Editing a nanobody against a DUF86 domain-containing protein

The target was a DUF86 domain-containing protein from the Terrabacteria group: MSRDLESLIDIERAATRILRFSQGIQYSQLIDNNEKLSAILYQVTIIGEATKRISPEFRQSHPEIPWRNLAGMRDIIIHQYDQVDFDIVWDVIQHKLPQLLISLQPLITNFNTPS

The starting binder was a nanobody of 125 residues: EVQLLESGGGLVQPGGSLRLSCAASGFTFSDYAMSWVRQAPGKGPEWVSGIGRYHGKTYYARSVKGRFTISRDNSKNTLYLQMNSLRAEDTAVYYCARQSFWALNPTDPEDLDYRGQGTLVTVSS

Modelled complex:
């Protein structure tokens, strides 16, 4: 399997796990549930690392994916002294990851298919 | 079509106050984080302040923290910047800016996709 394809699948899997972990929660529960938050942040780290493994050539040919934002996501969410920006985490769960999964699907499904 | 229309600029003495407004249209205002960016004469753009979409978390450049307050009214599609204790170095054209859908870092100017025409703030004796 291509290193780029493996990395895309890793991103998809991690994003799906985050959405599953956060299913049905409210904003206040995100703040108060350290176990769930830690699981989500671990998956955010996986997304960032997998994104960094995507080749520059693949990233250039698929500008619809926010490669820079995905690669830096953990560092944006978690500041020095382990302070978490819950507004960003909530926005990632509610809006960014669902749209990311929609955008990733054709890249994974059509991998190795000439356009 | 995305439109951002700033107003409220003017001439003010050091130590004075101004309130900037930005009327937004052509998009669902509540779906986007928003920012103020300024550009002083002869200088590059400088991010000033940002505000999140959900719970209104606010972010400030170190140079304005404690003096400026960003706010939004989603029912009026309006972004505000209250500027207090103004200094000569605050002289600039102030731009209302929308952060792109994928913006995660409210302080990164590369994540801004639209800005208005600006409103001039001059702080002078």

The site was mostly helical, and residues are numbered sequentially along each chain, without an antibody scheme. The nanobody's CDR2 loop met target Asp85, Asp87, Asp91 and His95. Its CDR3 loop laid hydrophobic side chains around target Lys96 and directed acidic ones at target Arg68. Every structure was modelled, and every binding outcome is a prediction drawn from those models, with nothing measured. Each trial began from the best design so far, called the template.

Trial 1 put tyrosine in place of Arg53 in CDR2 and valine in place of Trp102 in CDR3, for a predicted loss. Arg53 had formed a salt bridge with target Asp91 and a hydrogen bond with His95, while Trp102 had rested against target Pro66, Lys96, Gln99 and Leu100. The variant could not be placed reliably, and either edit might have been responsible.

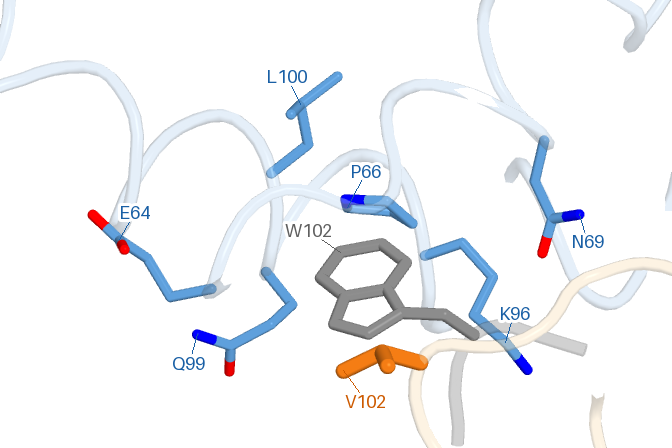
Valine in place of Trp102, with the old side chain gray, the new one orange and target residues, including Pro66, Lys96 and Leu100, blue. The close-ups each come from a single predicted structure, whose polar contacts are dashed; some don't hold up in repeat predictions, and the text doesn't count them.

In trial 2, serine in place of Asp108 and threonine in place of Glu110 left predicted binding about level. Both CDR3 positions gave up salt bridges to target Arg68. Binder Asp111 kept its own, and binder Pro106 settled against target Ile88, which may have been enough to compensate. The starting design remained the template.

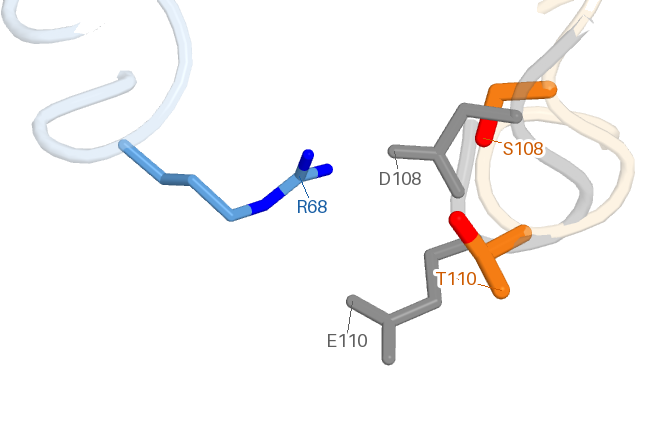
Serine in place of Asp108 and threonine in place of Glu110, with target Arg68.

Trial 3, with lysine in place of Arg53 and serine in place of Trp102, brought a large predicted loss. No dependable arrangement of the complex emerged. Lysine preserved the positive charge that had faced target Asp91, whereas serine offered little of tryptophan's broad surface, making position 102 the likelier, though unproven, cause.

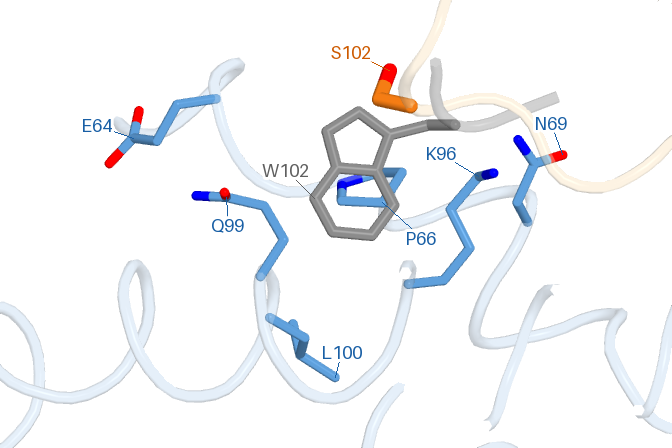
Serine in place of Trp102, with target Pro66, Lys96, Gln99 and Leu100.

Tyrosine in place of both Trp102 and Leu104 made little predicted difference in trial 4, and the template stood. The smaller ring at 102 packed only against target Gln99, and binder Phe101 lost its hold on target Lys96 and Gln99. Meanwhile Tyr104 traded leucine's contact with target Ile76 for Leu70 and Val92, and the binder added backbone hydrogen bonds to target Asp87 and Lys96. These changes plausibly offset one another.

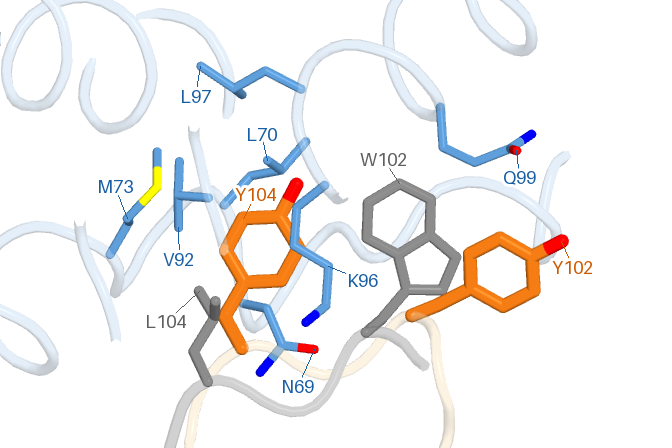
Tyrosine in place of Trp102 and Leu104, with target Leu70, Met73, Val92, Lys96 and Gln99.

Trial 5 put tyrosine in place of Pro106 in CDR3 and produced a predicted gain. Proline had only grazed target Ile88, but tyrosine packed against it, and covering that hydrophobic side chain probably helped. In CDR2, Lys57 gained a backbone hydrogen bond to target Asp87, Arg53 no longer sat near the like charge of target Lys96, and Tyr54 lost a hydrogen bond to target His95. Tyr106 was carried forward.

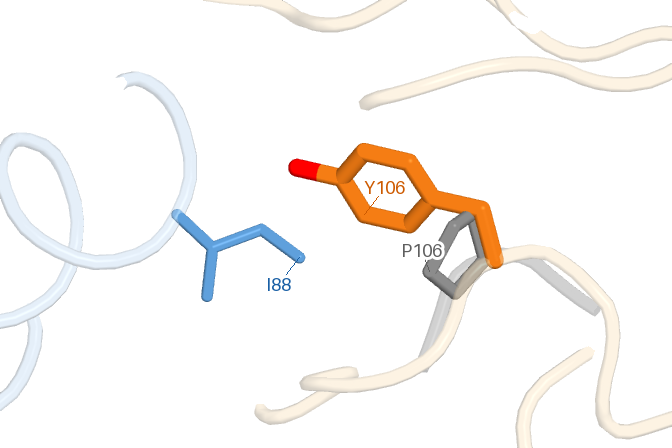
Tyrosine in place of Pro106, with target Ile88.

For trial 6, arginine in place of Tyr106 and tyrosine in place of Asp111 gave a large predicted loss. The edits removed both the ring on target Ile88 and the carboxylate that had paired with target Arg68 and hydrogen-bonded to Asn69. Without a trustworthy model of the complex, their effects could not be separated.

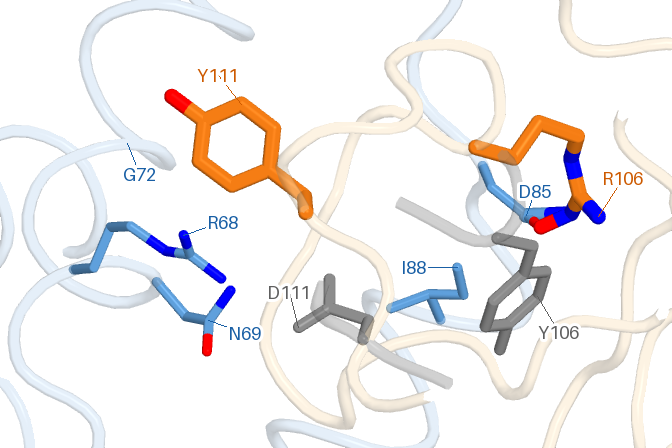
Arginine in place of Tyr106 and tyrosine in place of Asp111, with target Arg68, Asn69 and Ile88.

Asparagine in place of Lys57 in CDR2, the only edit of trial 7, led to a predicted loss. The shorter, neutral side chain still lay against target Asp87, but the salt bridge to target Asp85 disappeared, as did binder Tyr59's packing there. This suggested that the acidic patch favored a long, positively charged partner.

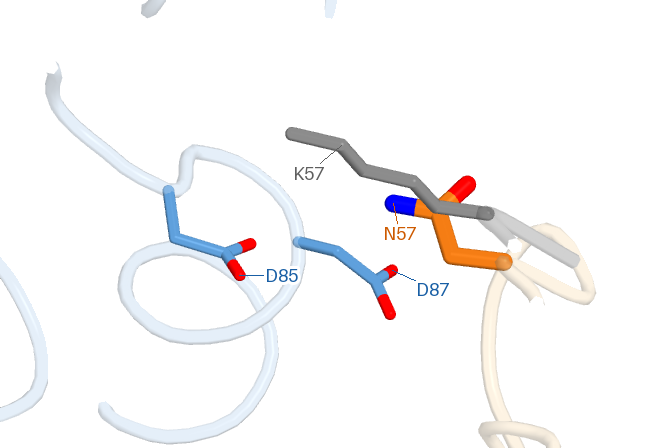
Asparagine in place of Lys57, with target Asp85 and Asp87.

Trial 8 combined valine in place of Trp102 with glutamate in place of Ala103, and the predicted loss was large. The binder's placement became uncertain. Valine was probably too small to span the surface from target Pro66 to Leu100, and glutamate added bulk and charge where alanine had just brushed target Asn69 and Lys96.

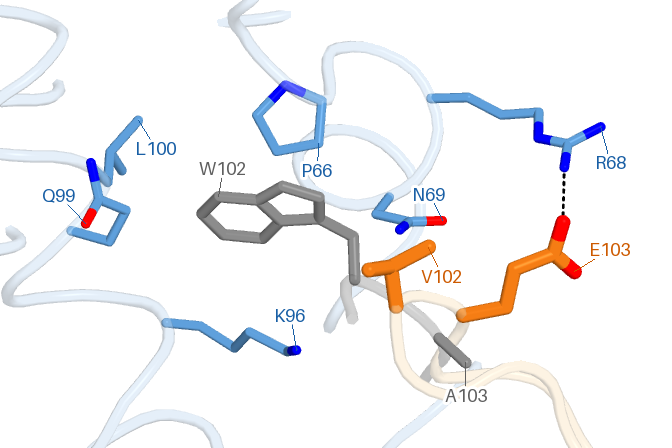
Valine in place of Trp102 and glutamate in place of Ala103, with target Pro66, Asn69, Lys96 and Leu100.

With isoleucine in place of Trp102 and leucine in place of Tyr106, trial 9 showed a steep predicted loss. No convincing complex was found. Both replacements were hydrophobic, so that property alone seemed insufficient to replace the flat rings lying on target Pro66 and Ile88.

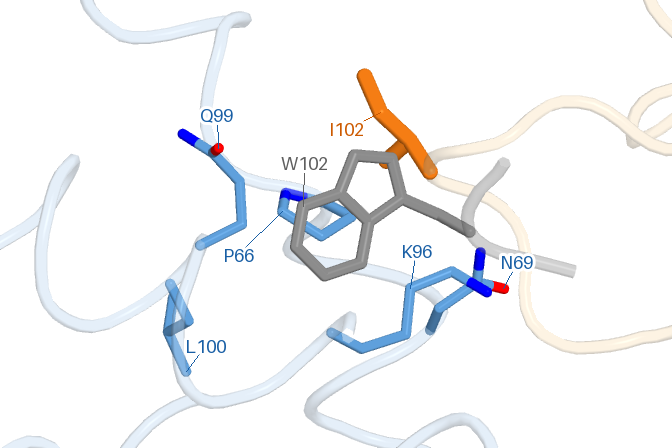
Isoleucine in place of Trp102, with target Pro66, Asn69, Lys96 and Leu100.

Trial 10 put histidine in place of Tyr54 in CDR2, and predicted binding held steady. Tyrosine had leaned on target Trp90, Gln94 and His95, while histidine scarcely reached His95, and binder Arg53 lost its hydrogen bond to that residue. Those contacts apparently contributed little. The template kept Tyr54.

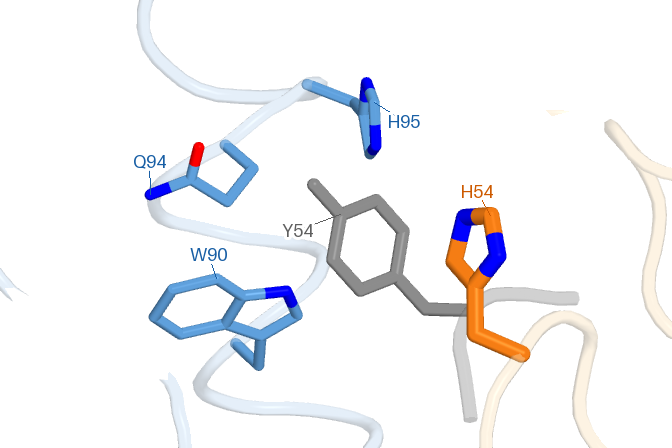
Histidine in place of Tyr54, with target Trp90, Gln94 and His95.

In trial 11, glutamate in place of both Lys57 and Leu104 caused a large predicted loss. The models offered no reliable placement. In the old arrangement, Glu57 would have faced the like charges of target Asp85 and Asp87, and Glu104 would have brought a charge against target Met73. Either could have been costly.

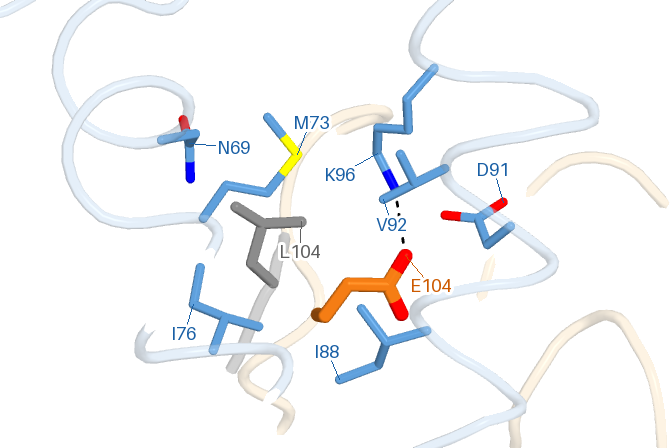
Glutamate in place of Leu104, with target Asn69, Met73, Ile76 and Lys96.

Trial 12 paired histidine in place of Tyr54 with threonine in place of Gly56, resulting in a predicted loss. Histidine alone had been neutral, which pointed to Thr56, at least in this combination. Yet threonine made a hydrogen bond to target Asp87, which glycine had hardly touched, so the contacts did not explain the result.

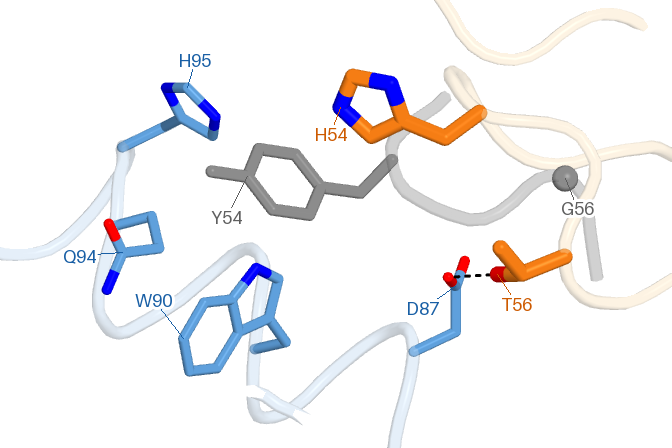
Histidine in place of Tyr54 and threonine in place of Gly56, with target Asp87, Trp90, Gln94 and His95.

Histidine in place of Phe101 and serine in place of Asp111, both in CDR3, gave trial 13 a heavy predicted loss. Phe101 had packed against target His95, Lys96 and Gln99, and Asp111 had engaged target Arg68 and Asn69. A more polar ring, the missing charge or both may have mattered, but the new complex was too uncertain to interpret.

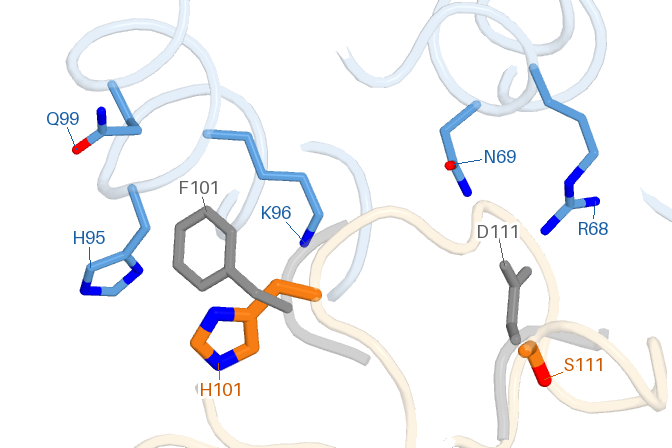
Histidine in place of Phe101 and serine in place of Asp111, laid onto the template's pose, with target Arg68, Asn69, His95 and Lys96.

Trial 14 put isoleucine in place of both Leu104 and Leu112 in CDR3, yielding a predicted gain. Ile104 kept leucine's contacts with target Asn69, Met73 and Lys96 and added Ile76 and Ile88. Binder Ala103 gained a backbone hydrogen bond to target Lys96, while binder Lys57 lost one to target Asp87. Position 112 had no lasting target contact before or after, so a better hydrophobic fit at 104 was plausible but not isolated. Both edits entered the template.

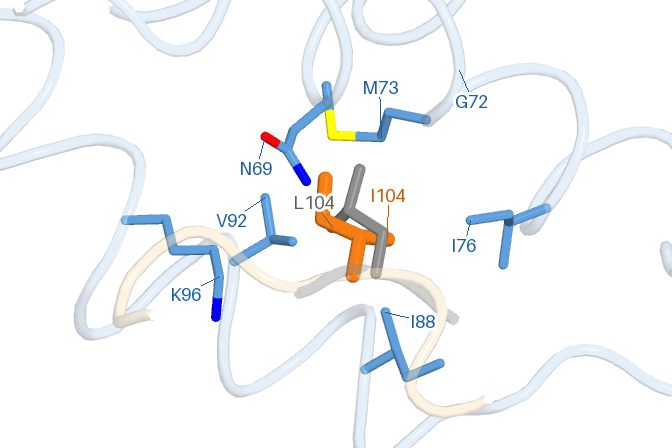
Isoleucine in place of Leu104, with target Met73, Ile76, Ile88 and Lys96.

In trial 15, valine in place of Ile104 and glutamate in place of Thr107 brought a predicted gain, and both were kept. Valine stayed against target Ile76, Ile88 and Lys96 but let go of Asn69 and Met73. Neither residue at CDR3 position 107 touched the target consistently, so the contacts left this gain unexplained.

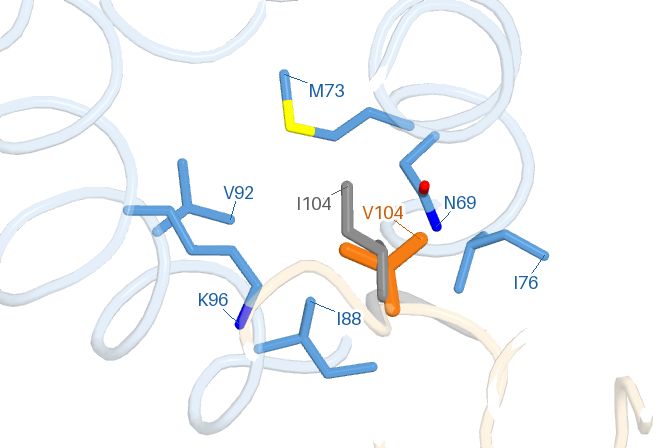
Valine in place of Ile104, with target Met73, Ile76, Ile88 and Lys96.

Trial 16 introduced glutamine in place of Phe101 and tyrosine in place of Ala103, and a large predicted loss followed. Both old residues had made backbone hydrogen bonds to target Lys96. Removing one ring and inserting another nearby may have disturbed that stretch of loop, although no firm structure was available to show it.

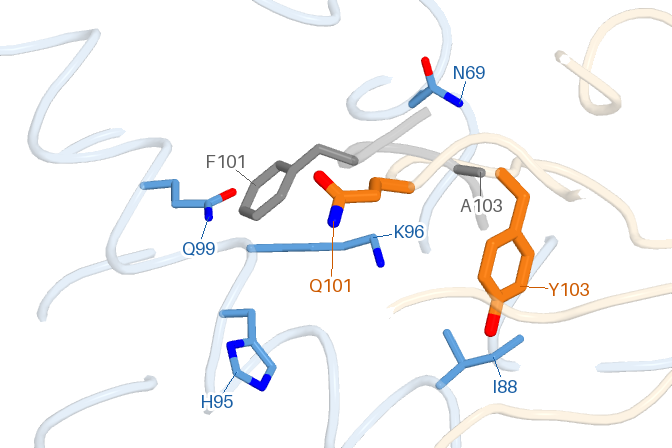
Glutamine in place of Phe101 and tyrosine in place of Ala103, with target Asn69, His95, Lys96 and Gln99.

Isoleucine in place of both Trp102 and Val104 meant a large predicted loss in trial 17. The binder could not be positioned with confidence. Since an earlier template had accommodated Ile104, suspicion fell mainly on losing tryptophan's wide contact with target Pro66, Asn69, Lys96, Gln99 and Leu100.

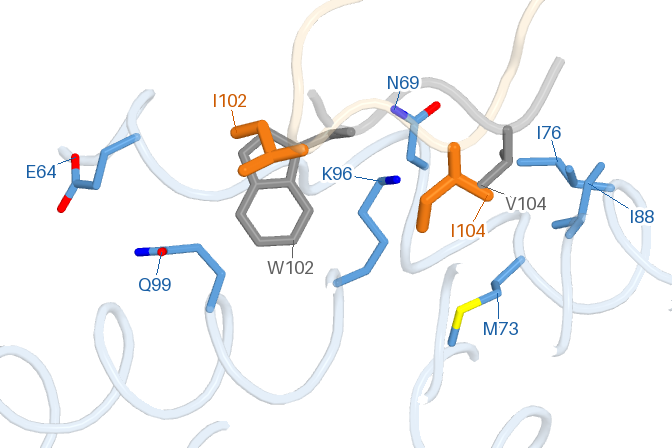
Isoleucine in place of Trp102 and Val104, with target Asn69, Ile76, Lys96 and Gln99.

Trial 18 set arginine in place of Tyr54 and glutamate in place of Asp108, for a predicted loss. Arg54 only skimmed target His95, and Glu108, despite keeping the charge, lost the salt bridge to target Arg68. Binder Arg53 also lost its hydrogen bond to target His95 and sat near positive Lys96. Similar contact losses had been tolerated separately, so their combination or the charge repulsion may have been responsible.

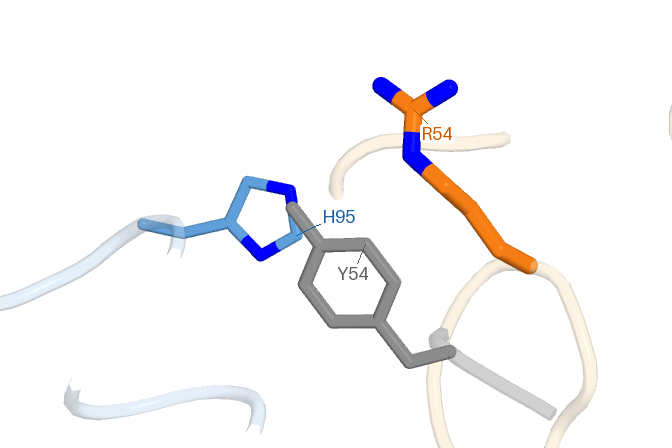
Arginine in place of Tyr54, with the old binder laid onto the new pose beside target His95.

In trial 19, tyrosine in place of Lys57 and glutamate in place of Trp102 produced a severe predicted loss. The edits took away the charge paired with target Asp85 and the ring spanning target Pro66 and Leu100. Both probably contributed, though the modelling settled on no credible complex.

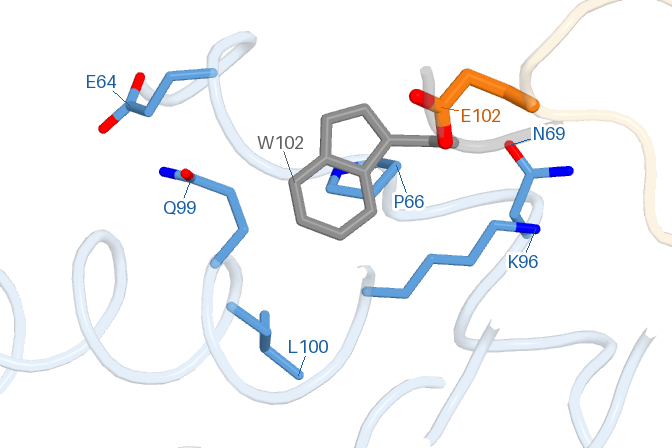
Glutamate in place of Trp102, with target Glu64, Pro66, Lys96 and Leu100.

The best design was the template from trial 15, which differed from the start by Val104, Tyr106, Glu107 and Ile112. It represented a large predicted gain over the starting nanobody, with moderate confidence in the modelled interface.

Its sequence was: EVQLLESGGGLVQPGGSLRLSCAASGFTFSDYAMSWVRQAPGKGPEWVSGIGRYHGKTYYARSVKGRFTISRDNSKNTLYLQMNSLRAEDTAVYYCARQSFWAVNYEDPEDIDYRGQGTLVTVSS

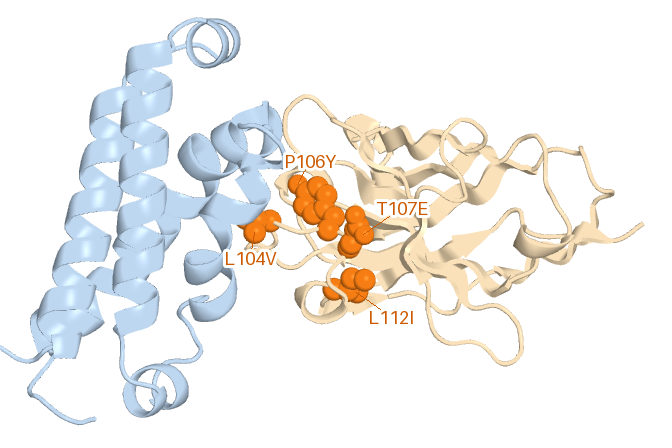
The whole final complex, with the target pale blue, the binder pale orange and the side chains that differ from the start as orange spheres.

So what did this target want from a binder? The predictions favored an aromatic CDR3 surface around target Lys96, formed by Phe101 and Trp102 with small Ala103 beside them. Every nonaromatic replacement at 102 accompanied a predicted loss, although always alongside another edit. At binder position 104, the favored designs carried valine or isoleucine against target Ile76 and Ile88, and tyrosine was tolerated. Tyrosine at 106, covering target Ile88, was the one edit to give a predicted gain on its own.

Around that center, the predictions favored complementary charges: binder Lys57 for target Asp85 and, on less direct evidence, binder Arg53 for target Asp91 and binder Asp111 for target Arg68. Binder positions 54, 108 and 110 accepted some substitutions. The changes to avoid were removing the positive charge at 57 and giving up the ring at 102. Paired edits also cautioned against a polar residue at 101, more bulk at 56 or 103, an acid at 104, and losing the acid at 111.